# An antibody Fv against a ribonucleotide reductase activating protein

A glutamate sits at the very end of a helix, just after a pair of lysines and just before an isoleucine and a proline lead off into a loop. It belongs to the anaerobic ribonucleoside-triphosphate reductase activating protein of Peptoniphilus, the target of this study, and it places a negative charge beside both basic and nonpolar neighbours.

Target sequence, possibly one domain of the protein: MNYGNYAQIRPLDVANGPGIRVSVFVTGCSRKCKNCFNEPYQDPSYGDPWTEETTKTLIEYLSRPEVAGLTLLGGEPMENTWLHKVLADVKKEIPTSVWIYSGFTFEEILADPEKLKLLEACDVLVDGPFVEAKKNLKLAFRGSENQRILDIPKSLKAHKAIKKERDD

Starting Fv: VH: EVQLVQSGAEVKKPGASVKVSCKASGYQDEIHGISWVRQAPGQRLEWMGYISPTGRIIKYNEKFTGRVTITRDTSASTAYMELSSLRSEDTAVYYCARFVHQIILFSDDERDYWGQGTLVTVSS VL: DIQMTQSPSSLSASVGDRVTITCRASQDIFNMLNWYQQKPGKAPKLLLYYAFFSHSGVPSRFSGSGSGTDYTLTISSLQPEDFATYFCQQLSRLRLTFGGGTKVEIK

Predicted complex (target, then binder):
Amino acid sequence: MNYGNYAQIRPLDVANGPGIRVSVFVTGCSRKCKNCFNEPYQDPSYGDPWTEETTKTLIEYLSRPEVAGLTLLGGEPMENTWLHKVLADVKKEIPTSVWIYSGFTFEEILADPEKLKLLEACDVLVDGPFVEAKKNLKLAFRGSENQRILDIPKSLKAHKAIKKERDD
Amino acid sequence: EVQLVQSGAEVKKPGASVKVSCKASGYQDEIHGISWVRQAPGQRLEWMGYISPTGRIIKYNEKFTGRVTITRDTSASTAYMELSSLRSEDTAVYYCARFVHQIILFSDDERDYWGQGTLVTVSS
Amino acid sequence: DIQMTQSPSSLSASVGDRVTITCRASQDIFNMLNWYQQKPGKAPKLLLYYAFFSHSGVPSRFSGSGSGTDYTLTISSLQPEDFATYFCQQLSRLRLTFGGGTKVEIK
């Protein structure tokens, strides 16, 4: 399995999930969202190739005591299913909670075996495409009202989307 | 059938050091990340530190202020915890444990493993 | 660090009673919470993980609920063998923290 590309790793991010997180912004997105927050990251050739050394650096960032977890976002993480190998390697070394942002819905992800494999390694999914007409800057951790913050283990057990109780 | 087997009970004088071993045994030789916790009589469990499977990540509870050293020998599938400058309040049962943080597993039998515990008694 | 506040510290109940034990975390732990049973002189035994999934071989009378900062262990019909200390553990950070425990005594 080959790695893909990433735009950046933010070692101390307070904007993309609860607490201080390490955020990985991957590149590549086939979705044509207008006014996407991360438009430059839609190009899969933008950024740098992920390597084994990148994974080692990520583990070191996640080992810091102030870090609450890992957030996957950027372009489209569910079009970067190689992230499953990265998460497996990280979790072998160090425990971490994982938030993932995707323009795909939970239901769409369930229908794709490779996307499901990545989802199973995550704890919280912020799903759904950004919809400009439903934009609401007051929302915690999401950009538009159609998007949901889902508890992945509960949703997978129930075979239906279950919202995380505290989405403020 | 993986087990964590700890070294035996120890009696120490104040100011001494103790080194507790934790050997992973069973079909698989791979040692997992190991946490060390202790439990003084009648007290809650208290985290002392962690060592990753490769030994690259080692973290300590700052309460022990440089008195704890955690190491591993990957060739022997063994982790060690050394606590120096012992005080009477360090009398406790010391556990090594592996905690599984992967939430969705296909086999629930691989959750956590605890060593049997090592009683360390610090008395004059 | 994440403080775990557990209540009650002890309780007495009869065989067949419903028992409820709570843990509150000082911040969101994302359901990364285990429940343990510990009998004197023994290592802890895992009951529930991820706040509500049962470990292999754990009787169905043990159930968990909650999210965010507030979590509950319920024993639906207390049995004589359930006389023990119960405690929670958060695993949302590398630094683990534990509840103070609840000693369950049978009347």

Every structure and effect reported here comes from a model's prediction of the interface, not from measurement. HC and LC mark the antibody's heavy and light chains, numbered sequentially along each chain rather than by an antibody scheme. Each mutant is compared with the parent, the best design up to that point. The starting Fv has no reliably predicted position on the target.

## The light-chain loops and CDR-H1

LC R93F replaces a long cation in CDR-L3 with an aromatic ring. The arginine has no assignable contacts, since the parent has no settled pose. By the model, the mutant is less likely to bind. It finds no pose either, leaving no structural explanation, and the arginine stays.

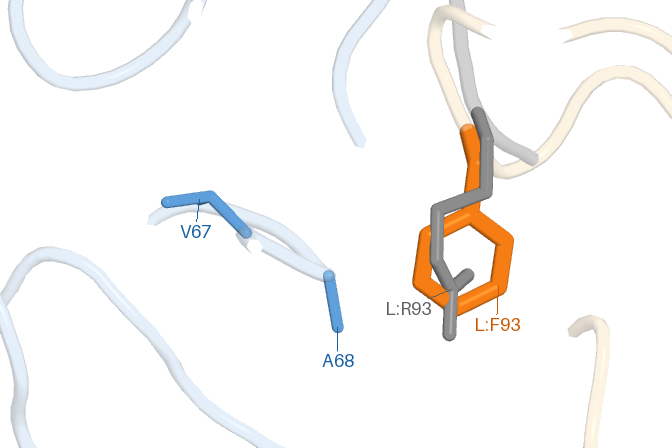
LC R93F near target V67 and A68, with the old side chain in gray, the new one in orange and target residues in blue. Each close-up shows one of several predicted models, with close polar atoms joined by dashes; only those that persist from model to model count as bonds in the text.

HC I31D puts a carboxylate in place of a hydrophobic side chain in CDR-H1, again with no known contacts to lose. The modelled interface improves, and this mutant becomes the parent. The Fv now has a defined placement, although HC D31 makes no lasting contact with the target. The benefit is presumably indirect, perhaps because aspartate suits a solvent-facing position or changes the shape of the loop.

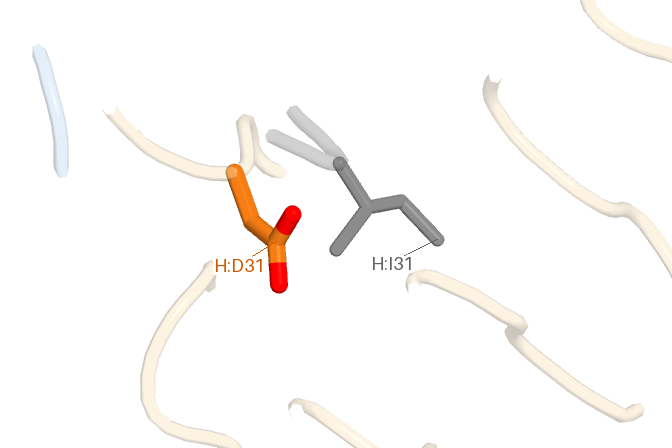
HC I31D, with no target residue close enough to be drawn.

LC Y50L/L94A changes two loops together. In CDR-L2, LC Y50 hydrogen-bonds to target D151 and lies against P153, while in CDR-L3, LC L94 rests on target I94 and P95. The modelled interface deteriorates sharply, and the mutant is dropped. No dependable pose remains. Leucine has no hydroxyl to offer the aspartate, and alanine has much less nonpolar surface than leucine, so either loss or both could be responsible.

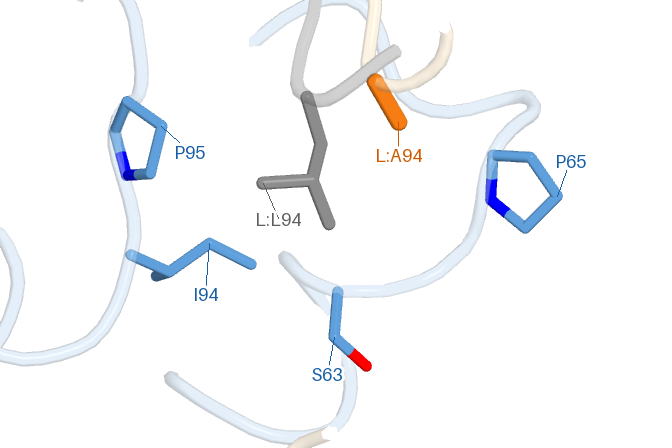
LC L94A, with the mutant laid onto the parent's pose, beside target S63, P65, I94 and P95.

HC G33L adds a branched side chain in CDR-H1, where the glycine only grazes target K92. This mutant is far less likely to bind, by the model, and the glycine is kept. The Fv loses its defined placement. There may be no room for leucine so close to the target helix, or the loop may need a backbone conformation that glycine adopts more easily.

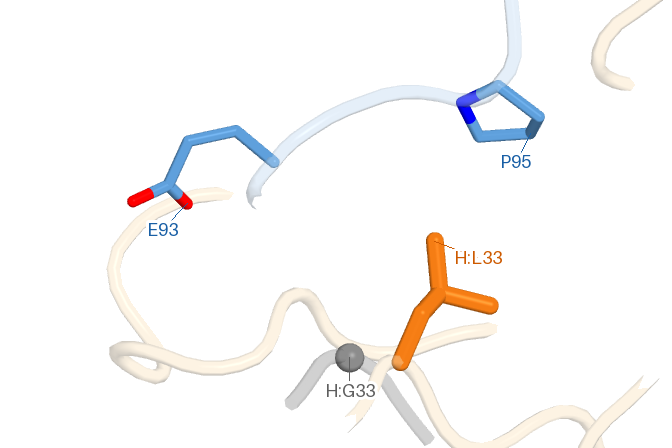
HC G33L beside target E93 and P95.

HC E30D/LC R93F shortens a CDR-H1 acid and revisits the CDR-L3 arginine. HC E30 has no persistent target contact, whereas LC R93 now leans on target A68. The result is a large deterioration of the modelled interface, and neither mutation is retained. With the pose unresolved, there are no new contacts to inspect. The earlier result for LC R93F alone casts suspicion on the phenylalanine, but the effect of HC E30D cannot be separated from it.

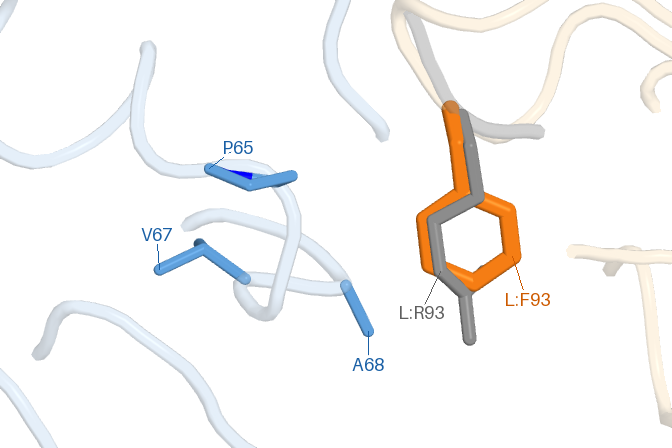
LC R93F beside target P65, V67 and A68.

## CDR-H2 and the end of the helix

HC Y50W enlarges an aromatic residue that hydrogen-bonds to the backbone of target E93, the glutamate at the helix end. By the model, binding becomes much less likely, so the tyrosine stays. The mutant cannot be placed with confidence. Carbonyls at the end of a helix lack their usual partners and welcome a donor such as the tyrosine hydroxyl. Tryptophan also carries a donor, but in a different position on a bulkier ring, and it probably cannot reproduce the fit.

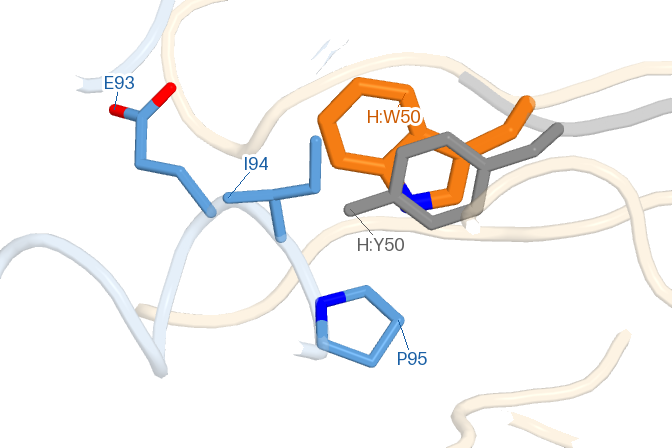
HC Y50W beside target E93, I94 and P95.

HC P53A removes a proline ring that sits against target K92 and E93. The mutant is more likely to bind, by the model, and takes over as parent. HC A53 forms a main-chain hydrogen bond with the backbone of target K92, while LC L94 loses touch with target I94. Proline has no amide hydrogen to donate, so freeing that amide, and relaxing the loop, plausibly helps CDR-H2 meet the helix end.

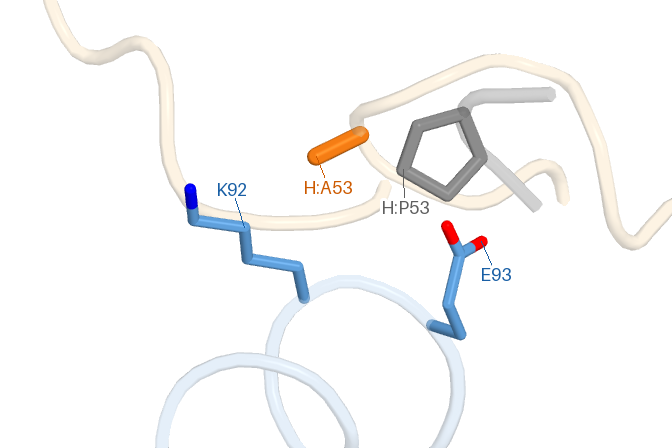
HC P53A beside target K92 and E93.

HC T54R lengthens the next residue and gives it a positive charge. The threonine both hydrogen-bonds to target E93 and nestles against it. The modelled interface deteriorates severely, and the parent is unchanged. No reliable pose survives to show where the arginine goes. This parent may depend on the short threonine contact, and a complementary charge near acidic residues does not by itself make up for the loss.

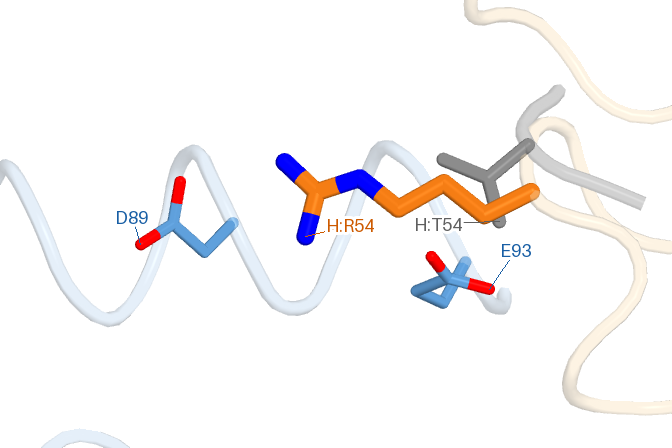
HC T54R near target D89 and E93.

## The flanks of the site

HC L105Y/LC F30Y introduces tyrosines into CDR-H3 and CDR-L1. HC L105 lies against target K157, and LC F30 against target P18 and A68. The modelled interface is essentially unchanged, and the mutant is not carried forward. HC Y105 shifts to target L156, and LC Y30 keeps P18 but leaves A68. Elsewhere, HC K59 reaches target S63 and LC N31 hydrogen-bonds to target D151. The gains and losses may simply cancel, and neither new hydroxyl finds a target partner.

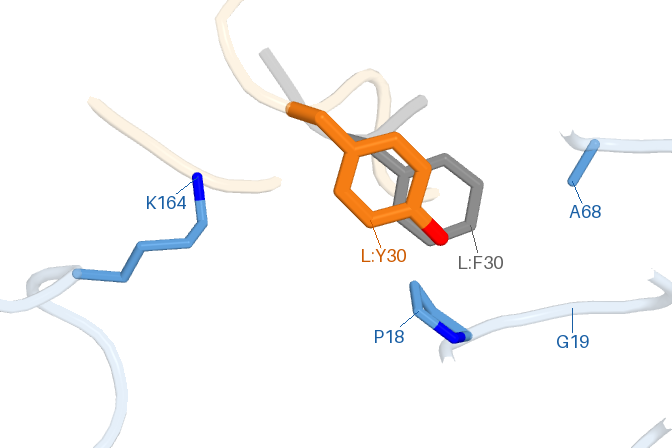
LC F30Y among target P18, G19, A68 and K164.

HC R56Y exchanges a CDR-H2 arginine, which lies along target E93 and forms a salt bridge with it, for a neutral aromatic residue. The modelled interface improves, making this the new parent. HC Y56 stays against target E93, extends onto I59 and hydrogen-bonds to E60, and HC K59 comes into contact with target S63. An exposed salt bridge competes with water and is often worth little, so a ring that also covers nonpolar surface is probably the better trade.

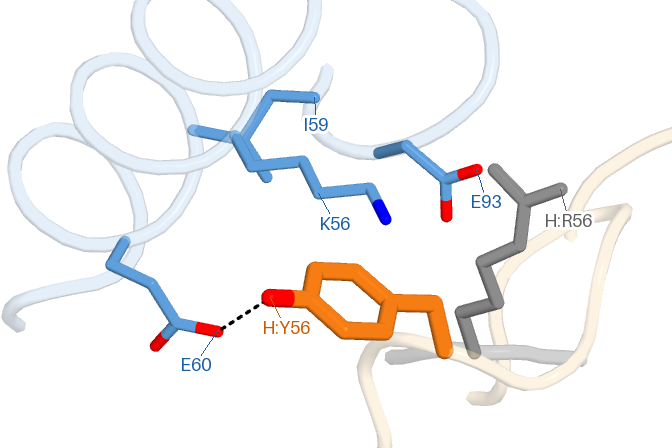
HC R56Y among target K56, I59, E60 and E93.

HC I57N/I103L alters two isoleucines. HC I57 in CDR-H2 meets target I59 and I94, and HC I103 in CDR-H3 rests on target P153. By the model, the mutant is much less likely to bind, and it is set aside. HC N57 hydrogen-bonds to target S63 and the E93 backbone and lies against E93, but it leaves the hydrophobic pair. HC L103 makes no stable contact, and HC Y56 loses its hold on target I59, E60 and E93, although LC L94 regains target I94. The new polar contacts apparently do not repay the lost packing, though the cost cannot be divided between the mutations.

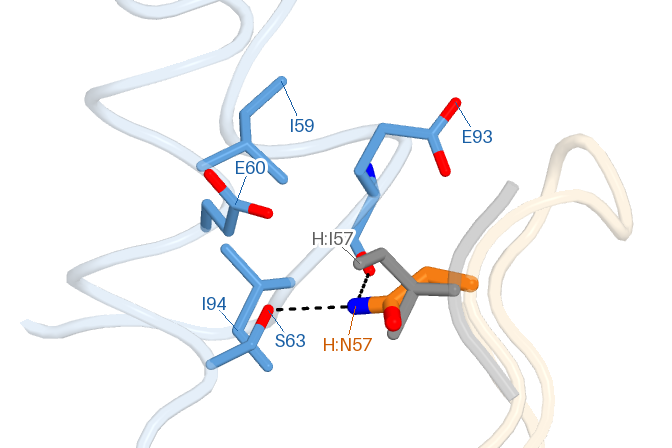
HC I57N among target I59, E60, S63, E93 and I94.

HC Y56V/I103K shrinks the tyrosine that touches target I59, E60 and E93, and puts a charge in place of the isoleucine on target P153. The modelled interface deteriorates, so both parent residues remain. HC V56 only brushes target E93 and HC K103 has no consistent partner, while LC S67 picks up a hydrogen bond to target E165. Valine is probably too short to span the tyrosine's patch, and lysine is a poor match for a proline ring, but neither mutation is tested alone.

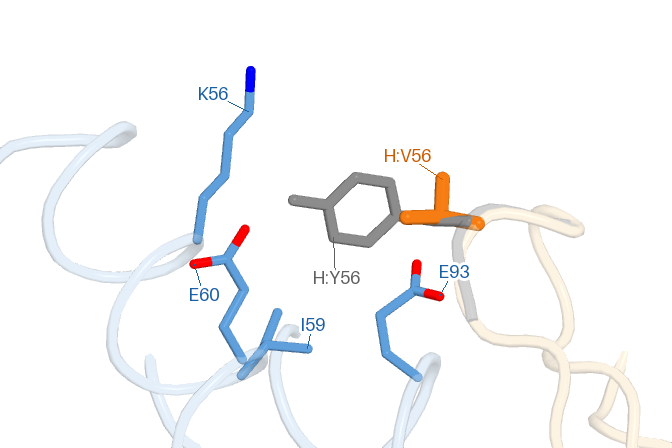
HC Y56V near target K56, I59, E60 and E93.

## The loops around K91 to S97 of the target

HC H101F replaces a polar ring in CDR-H3, in contact with target P95, with a nonpolar one. This mutant is more likely to bind, by the model, and becomes the parent. HC F101 spreads across target K91, I94 and P95. The surroundings also adjust: HC I104 meets target E120, LC F30 meets target S97, and the HC T54 backbone hydrogen-bonds to target E93. HC A53 gives up its backbone bond to target K92, and HC Y56 its packing on target I59 and E93. Phenylalanine likely suits the nonpolar patch formed by isoleucine, proline and the hydrocarbon stem of lysine better than histidine does.

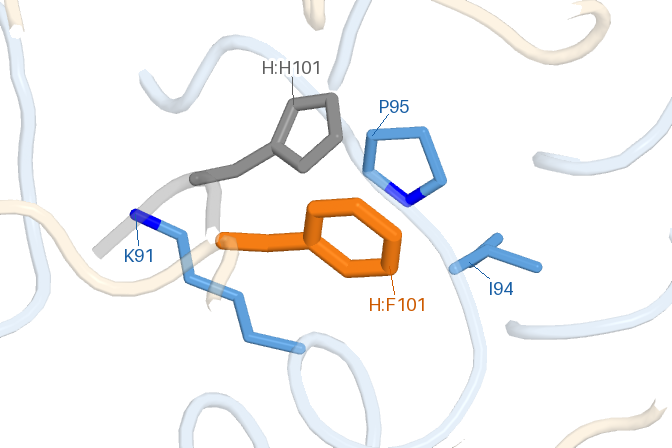
HC H101F against target K91, I94 and P95.

HC T54R/LC M32F tries the CDR-H2 arginine again, now together with a ring in CDR-L1. HC T54 lies against target E93 and hydrogen-bonds to it through side chain and backbone, and LC M32 touches target D123. The modelled interface improves, and both mutations are carried forward. HC R54 keeps the packing and the backbone bond, and forms salt bridges with target E52 and D89. LC F32 covers target S97 as well as D123.

Nearby, the HC A53 backbone bonds to target E93 and HC Y56 returns to target I59. HC Q102 trades its bond to the target E120 backbone for contact with A121, and LC F30 leaves target P18 and A68. Since HC T54R alone was so damaging earlier, context seems to matter. The intervening HC R56Y removed a nearby positive charge and HC H101F may have steadied the pose, but LC M32F could also supply the gain.

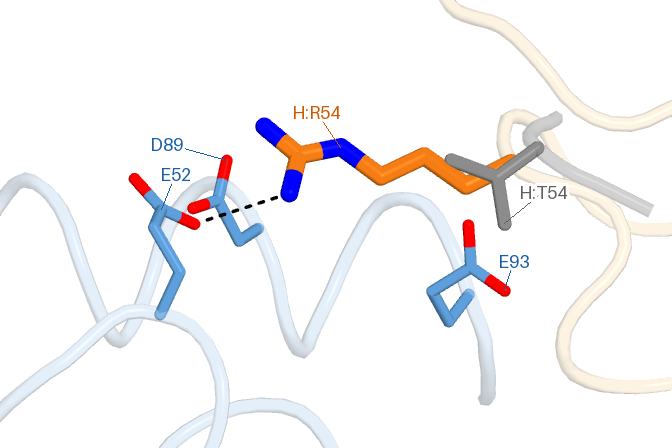
HC T54R with target E52, D89 and E93.

HC R54K keeps the positive charge but removes the guanidinium group that pairs with target E52 and D89. By the model, the mutant is about as likely to bind as the parent, which is retained. HC K54 loses the salt bridges but preserves the backbone bond and the packing at target E93. This suggests that the salt bridges add little, and that the contacts with E93 matter more.

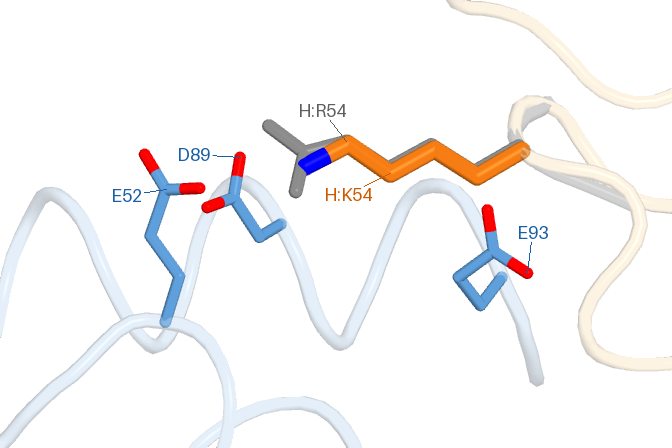
HC R54K near target E52, D89 and E93.

## What the target wants

The best design carries HC I31D/P53A/T54R/R56Y/H101F and LC M32F. By the model, it is far more likely to bind than the starting Fv, and its interface is predicted with confidence.

Final Fv: VH: EVQLVQSGAEVKKPGASVKVSCKASGYQDEDHGISWVRQAPGQRLEWMGYISARGYIIKYNEKFTGRVTITRDTSASTAYMELSSLRSEDTAVYYCARFVFQIILFSDDERDYWGQGTLVTVSS VL: DIQMTQSPSSLSASVGDRVTITCRASQDIFNFLNWYQQKPGKAPKLLLYYAFFSHSGVPSRFSGSGSGTDYTLTISSLQPEDFATYFCQQLSRLRLTFGGGTKVEIK

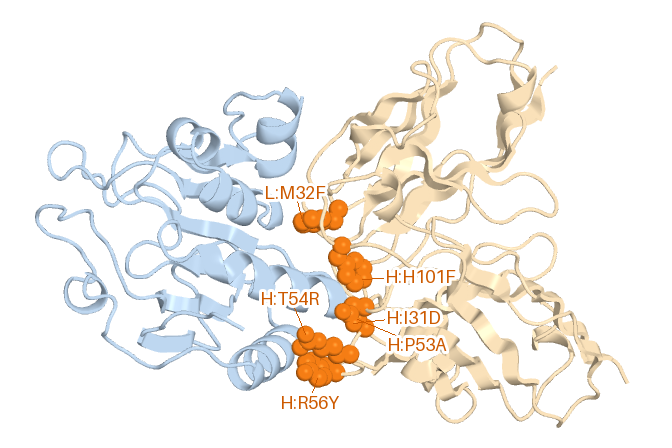
The final complex, with the target in pale blue, the Fv in pale orange and the side chains that differ from the start as orange spheres.

Above all, the predictions favor hydrogen bonding to the helix end at target K92 and E93. CDR-H2 supplies it through HC Y50, S52 and the backbone of A53, R54 and Y56. Tyrosine is preferred to tryptophan at HC 50, alanine to proline at HC 53, and tyrosine to arginine at HC 56. Arginine and lysine serve about equally at HC 54 in the final setting, but that position is sensitive to context.

Around this polar centre, the predictions favor nonpolar cover, with HC F101 on target K91, I94 and P95, HC I57 on target I59 and I94, and LC L94 on target P95. On the flank, HC I103, HC I104 and LC Y50 gather around target P153, with the tyrosine also bonding to target D151. LC F32 covers target S97 and D123, and LC R93 bonds to the backbone of target P65 and V67. Away from direct contact, aspartate is favored over isoleucine at HC 31.

The predictions disfavor leucine in place of HC G33 and phenylalanine at LC 93. They also disfavor mutants that shrink or reshape the packing residues or make them polar, although that evidence comes from paired mutations. Extra salt bridges and hydrogen bonds appear to be no substitute for a close fit at the helix end and its neighbouring nonpolar patches.